Biochemist: Our target is subunit IIA of a PTS sorbitol transporter from Actinomycetes, possibly just one domain of it, and the binder is a nanobody.

Target sequence: MAVYYESTILRAGEEAPDMLDGGVVILYADPIPDALESVSVVHSPAGAPEREVRVGDVFRLGEEEVELIAVGDRAHENLKTLGHIVVYVNPEEGTQLLPGAVHGRGTVSLPSAGAKLSLSGQP

Starting nanobody: EVQLVESGGGLVQAGGSLRLSCAASGFTFSKSIMGWYRQAPGKQRVVVASISLLGRTSYPDSVKGRFTISRDNAKNTVYLQMNSLKPEDTAVYYCAKIDLESAEADHWGQGTQVTVSS

Folding the sequences together gives this model.
Amino acid sequence: MAVYYESTILRAGEEAPDMLDGGVVILYADPIPDALESVSVVHSPAGAPEREVRVGDVFRLGEEEVELIAVGDRAHENLKTLGHIVVYVNPEEGTQLLPGAVHGRGTVSLPSAGAKLSLSGQP
Amino acid sequence: EVQLVESGGGLVQAGGSLRLSCAASGFTFSKSIMGWYRQAPGKQRVVVASISLLGRTSYPDSVKGRFTISRDNAKNTVYLQMNSLKPEDTAVYYCAKIDLESAEADHWGQGTQVTVSS
């Protein structure tokens, strides 16, 4: 397992806790569109992902981990160009996989400013 | 399955007011970001108001202080109160559900015409 994407949390919108309670983590790097500011966890990537996002990869947000079980066909490009990805944690079976989203199994909690996030997996 | 139905448009004199309504169905309204957009003749559709799950609102400077977006989650309805209307506000007004994955409207209503005469 190797980390291929690292980033630092800058802030969370005032409604991000409600999204997380519903199992949705919205990541976006600055500049973030105004419409998403309040629901998102804003972060500052150390660099572009070194490889594509794949099923079986581990998303780490602070101390919590989510194993990816499905990857939308625009998720990698959005992450690469915008730092934007929508992580659905423990979704109900049959939940539609949207192009900019990933589905996963695990746990999440609201990170503090300065916390780290990462993606890791087989090279 | 997502349906958005606007109403409340019409003809009004400059300085007047109108209240637009948008009835929504086919999605979890209380967990959605909603917006109002307008399209003047020959122009691109632009945002004039947005409202988050907890009621945080955003407006461009051109309408700030004159327009107010609100929502009623019990009625699955979003509103746009437009005060101090100007001829420049003449447009078709659209209700929209804003997509989390692109930050753009992914579903639109049919639109309601607002015409402001001098």

What is the site like?

Structural biologist: It combines the target's acidic E14, E15 and D18 with a largely hydrophobic surface that includes I26, A35, L36, V39 and V86. Numbering is sequential along each chain, with no antibody scheme. None of these binders has been made or assayed, so structures and outcomes alike are predictions.

Biochemist: Is the S52K variant a stronger or weaker binder than the start?

Structural biologist: Weaker, by prediction. S52, in the binder's CDR2, hydrogen-bonds to target E15. With lysine, the complex cannot be modelled reliably. Its charge ought to suit an acidic neighbour, so I suspect its length is the difficulty.

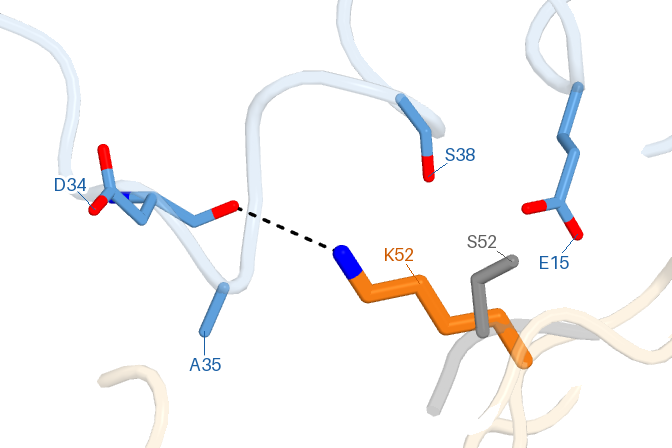
Binder replacement S52K, with the old side chain gray, the new one orange, and target E15, D34, A35 and S38 blue. Here and below, any dashes link polar atoms that lie close in one sampled model; the description keeps to bonds found in a majority of the models.

Biochemist: How does binding shift, if at all, with S52K, L100S and S102Y together?

Structural biologist: Predicted binding shifts downward. In the starting CDR3, L100 rests against target I26 and makes a backbone hydrogen bond to target H84, which binder S102 only grazes. The variant has no dependable placement, and since S52K hurts alone, I cannot judge the other replacements.

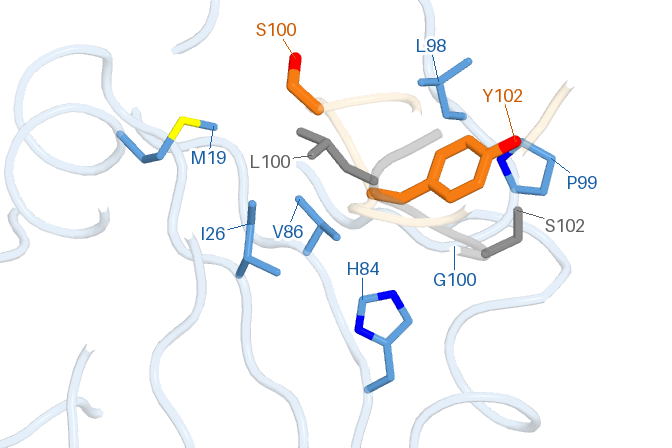
L100S and S102Y, with target I26, H84, V86 and L98.

Biochemist: Does L100P impair binding?

Structural biologist: Yes, modelled binding is impaired, so we keep the start. The new geometry is uncertain, but proline lacks both leucine's reach and a backbone NH, which could compromise the contacts with target I26 and H84.

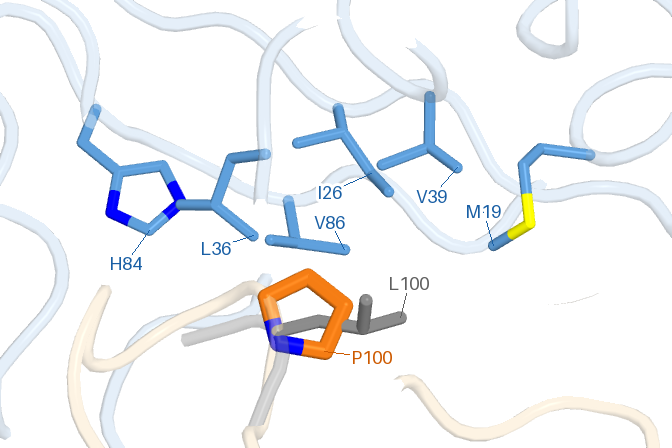
L100P, with target I26, L36, H84 and V86.

Biochemist: Quick check on L53P: gain, loss, or wash?

Structural biologist: A predicted gain, and it becomes the running best. Leucine lies against target E15 and M19, with a backbone hydrogen bond to E15; proline leans on target V39 instead. Binder I33 moves from target V39 to L36, and binder I98 loses target A35. Those exchanges don't explain the gain, though proline may hold CDR2 in a useful shape.

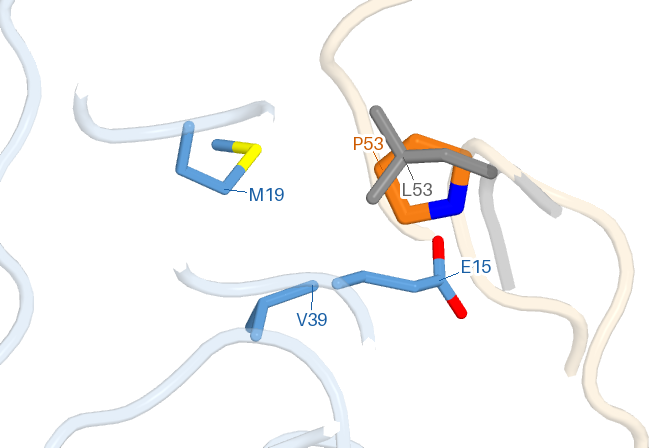
L53P, with target E15, M19 and V39.

Biochemist: Would R56K hurt the binder's grip?

Structural biologist: No, binding is expected to hold steady. In the running best, R56 forms a salt bridge with target E14. Lysine preserves it and adds contact with target S38, while binder E101 loses target A101. The positive side chains seem interchangeable, and R56 stays.

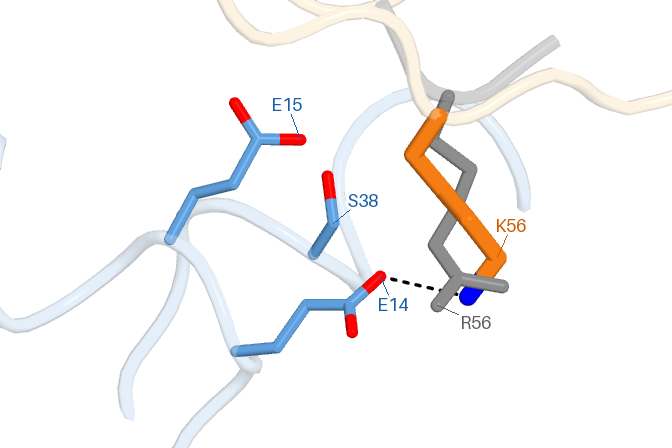
R56K, with target E14, E15 and S38.

Biochemist: Is the R56S variant a poorer binder than the running best?

Structural biologist: No, it is predicted to be better, and we carry it forward. Serine trades the salt bridge for hydrogen bonds to target E14 and E15, including a backbone bond to E15. Binder S50 also gains contact with target A35. A shorter side chain may let the loop settle closer to the glutamates.

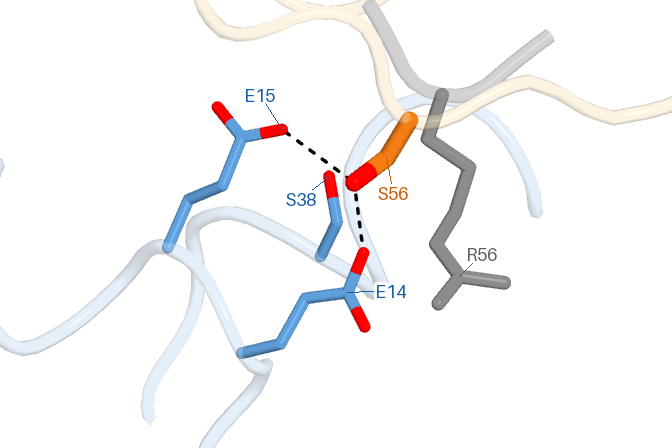
R56S, with target E14, E15 and S38.

Biochemist: Is the P53N variant stronger or weaker?

Structural biologist: Far weaker in the prediction, so P53 stays. Proline now only brushes target E15 and V39, yet asparagine leaves no trustworthy model of the complex. That suggests proline matters more for loop shape than for direct contact.

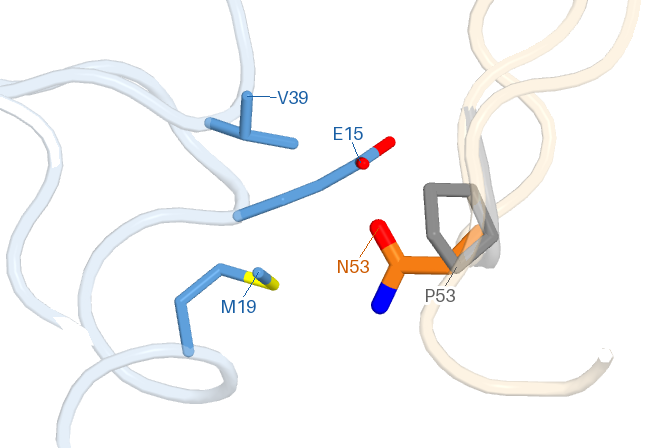
P53N, with target E15, M19 and V39.

Biochemist: Can you tell me how binding shifts, if at all, with D99S?

Structural biologist: Computed binding shifts sharply upward, and S99 joins the running best. Aspartate has no lasting contact with the target, and serine merely skims target L36, so contacts don't account for it. Removing a negative charge may ease repulsion from this acidic target, or change how CDR3 folds.

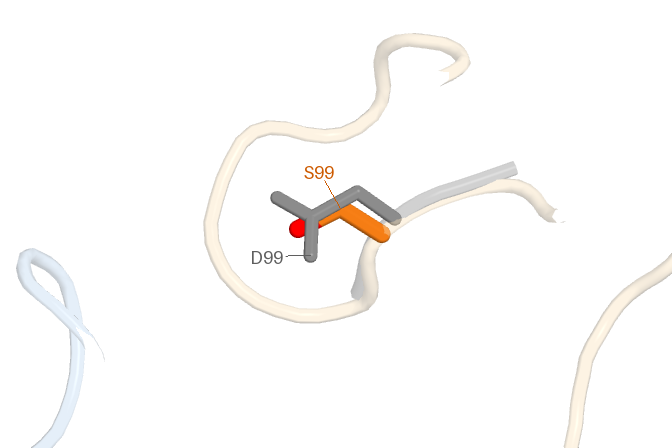
D99S, with no target residue close enough to be drawn.

Biochemist: Does S52V impair binding?

Structural biologist: Yes, predicted binding is severely impaired. Valine presses against target E15 and V39 but gives up serine's hydrogen bond to E15, and binder E101 loses its packing against target Y88 and A101. The missing hydroxyl could matter, or the branched side chain may crowd the site and displace the binder.

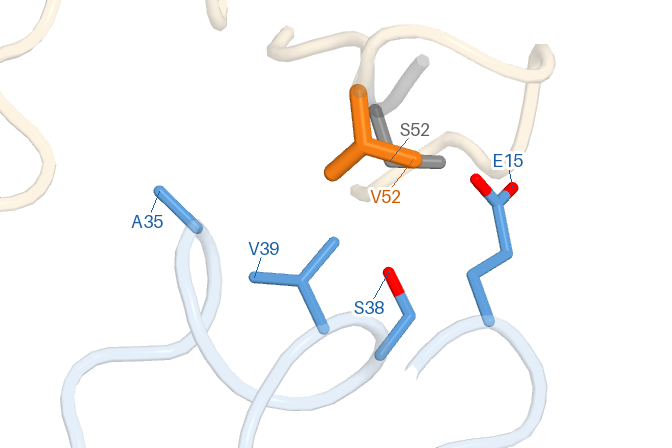
S52V, with target E15, A35, S38 and V39.

Biochemist: L54I, S56T and S102T together: gain, loss, or wash?

Structural biologist: A large predicted loss. Binder L54 lies along target E15 and D18 and bonds to E15 through its backbone, binder S56 bonds to target E14 and E15, and binder S102 hardly reaches target H84. Each new side chain branches close to the backbone, which might strain the loops, but there is no reliable structure and I cannot single one out.

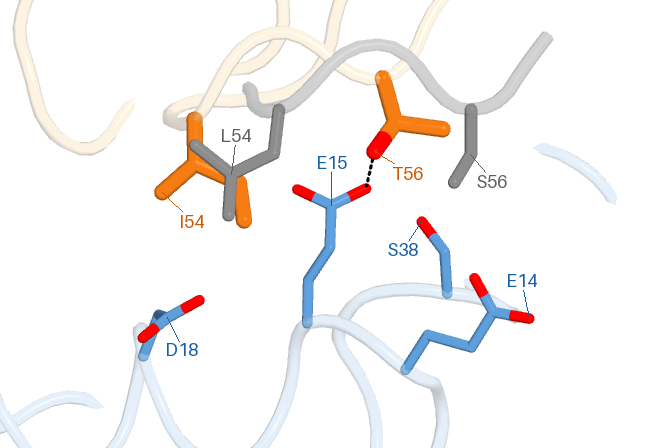
L54I and S56T, with target E14, E15, D18 and S38.

Biochemist: Would combining K31R, S52A and A105G hurt the grip?

Structural biologist: No, it is predicted to improve it, and all three carry forward. Binder positions 31 and 105 make no steady target contact before or after. A52 gives up the hydrogen bond to target E15 and sits lightly beside target E15, S38 and V39. Meanwhile, binder G55 gains a backbone bond to E15, and binder S56 nestles against that glutamate. Binder I33 moves from target A35 and L36 to V39, and binder E101 loses packing against target Y88.

No single replacement gets the credit. Still, the serine hydroxyl looks dispensable here, which points to size as the trouble with valine and lysine.

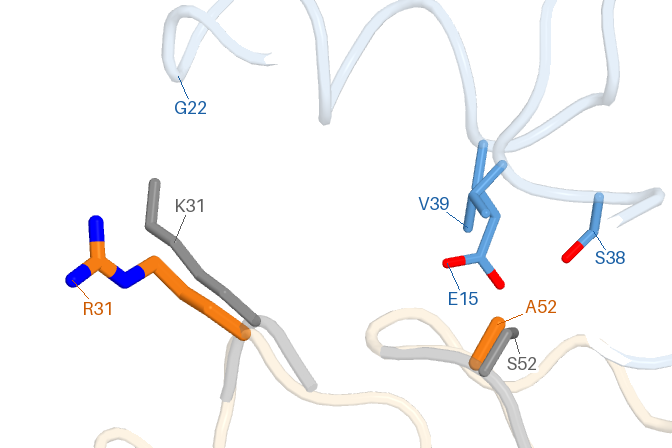
S52A and K31R, with target E15, G22, S38 and V39.

Biochemist: Is the L54D variant a poorer binder than the running best?

Structural biologist: Yes, far poorer as modelled. Aspartate still touches target E15, but loses leucine's backbone bond to it and the contact with target D18. It also puts negative charge beside target E14 and E15. Repulsion probably unsettles the loop, since binder G55 and S56 lose their backbone bonds to E15, and S56 its bond to E14.

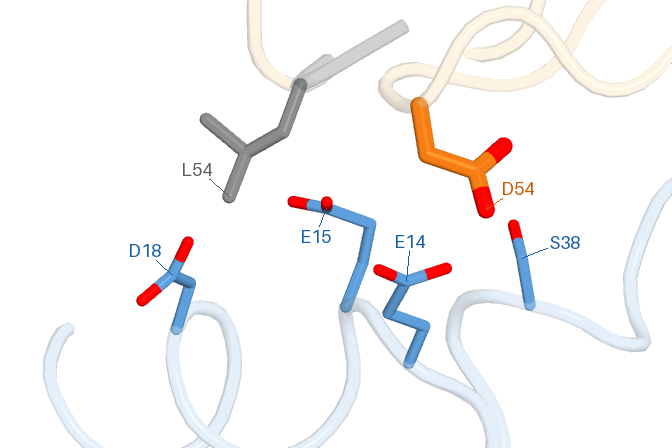
L54D, with target E14, E15, D18 and S38.

Biochemist: Is the L100V variant stronger or weaker?

Structural biologist: Weaker, by prediction. Valine keeps leucine's contacts with target I26 and H84 and adds target L36 and V86, while binder E101 loses its hold on V86. Perhaps the shorter, branched side chain seats CDR3 differently, at its neighbour's expense. Touching more residues need not mean a better fit.

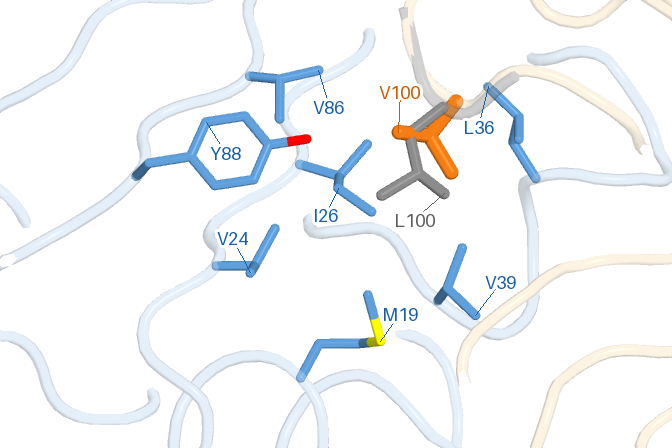
L100V, with target I26, L36, V39 and V86.

Biochemist: How does binding shift, if at all, with S56T?

Structural biologist: Predicted binding doesn't shift appreciably, so S56 stays. Threonine also has a hydroxyl, keeps the hydrogen bonds to target E14 and E15, and adds packing against target E14 and S38. This hints that its earlier loss alongside L54I and S102T owed more to those replacements or to the combination, although the background differs.

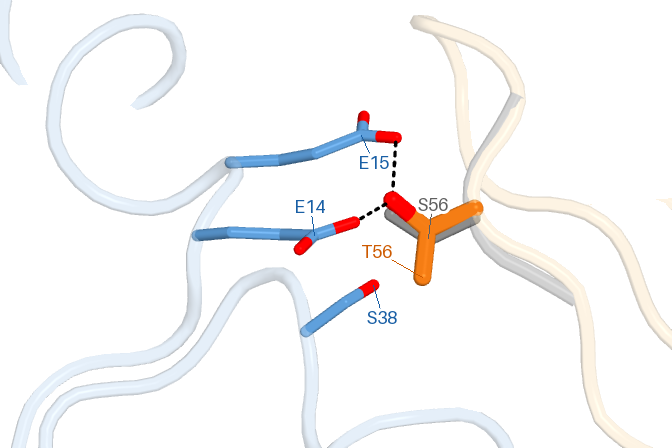
S56T, with target E14, E15 and S38.

Biochemist: Do L54R, L100V and A103G together impair binding?

Structural biologist: Yes, computed binding is greatly impaired. R54 keeps leucine's contacts and adds a salt bridge to target D18, while V100 retains target I26 and H84 and adds V86. But G103 scarcely meets target P33 and L36, where alanine fitted snugly. Binder E101 gains a hydrogen bond to the backbone of target G100 but loses target V86 and its bond to Y88, and binder S58 loses target D34. Looser CDR3 packing may outweigh the salt bridge, though only L100V has been assessed alone.

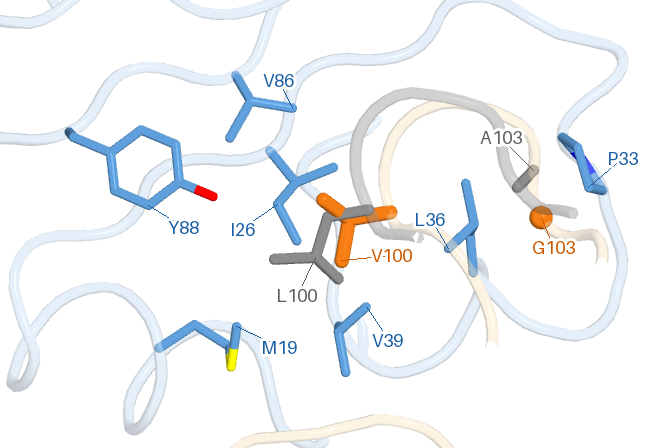
L100V and A103G, with target I26, P33, L36, V86 and Y88.

Biochemist: And S56N: gain, loss, or wash?

Structural biologist: A predicted wash, so serine stays. Asparagine keeps the hydrogen bonds and packing with target E15, loses the bond to target E14 and picks up target S38. Binder E101 also gains target A101. Apparently several compact polar side chains can serve here.

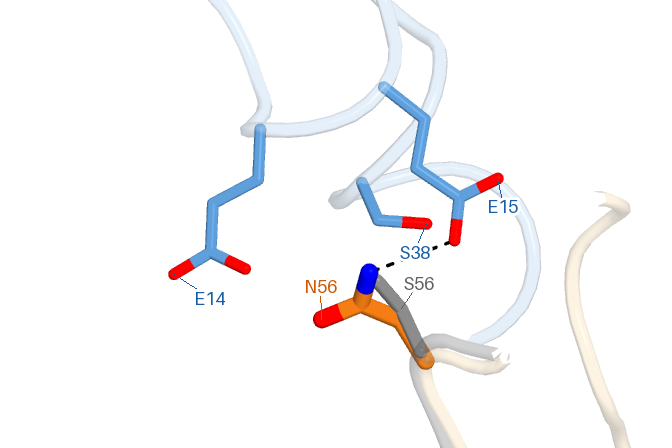
S56N, with target E14, E15 and S38.

Biochemist: Which design is best overall?

Structural biologist: The one carrying K31R, S52A, L53P, R56S, D99S and A105G. It is predicted to bind far better than the start, and its interface is modelled with confidence.

Its sequence: EVQLVESGGGLVQAGGSLRLSCAASGFTFSRSIMGWYRQAPGKQRVVVASIAPLGSTSYPDSVKGRFTISRDNAKNTVYLQMNSLKPEDTAVYYCAKISLESAEGDHWGQGTQVTVSS

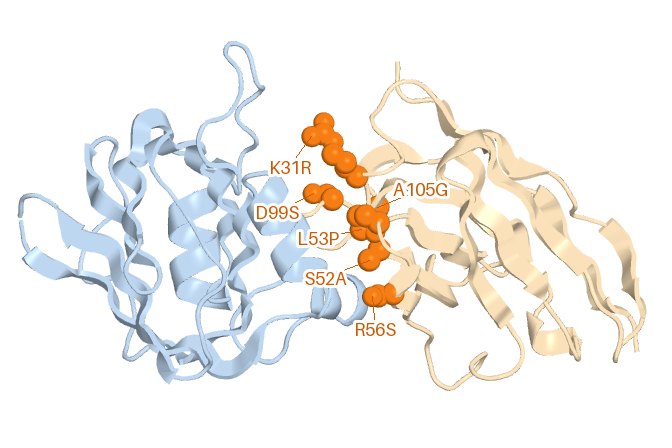
The whole final complex, with the target pale blue, the binder pale orange and side chains that differ from the start as orange spheres.

Biochemist: So what does this target want from a binder?

Structural biologist: The predictions favor a CDR2 whose backbone at positions 54 to 56 hydrogen-bonds to target E15. That goes with a small alanine or serine at 52, proline at 53, leucine at 54, and a compact, neutral hydrogen-bonding residue at 56, where serine beats arginine despite arginine's salt bridge.

In CDR3, they favor serine over aspartate at 99 and leucine at 100 against target I26. They also keep binder E101 lying across target V86, L98 and G100 while bonding to Y88, and binder A103 against target P33 and L36. Binder I33 adds contact with target V39, binder S50 and I98 with target A35, and binder S58 with target D34, though these roles, like those of E101 and A103, rest on the modelled contacts without individual replacements.

The predictions argue against bulk at binder position 52, asparagine at 53, proline or valine at 100, and negative charge at 54, beside the target's glutamates.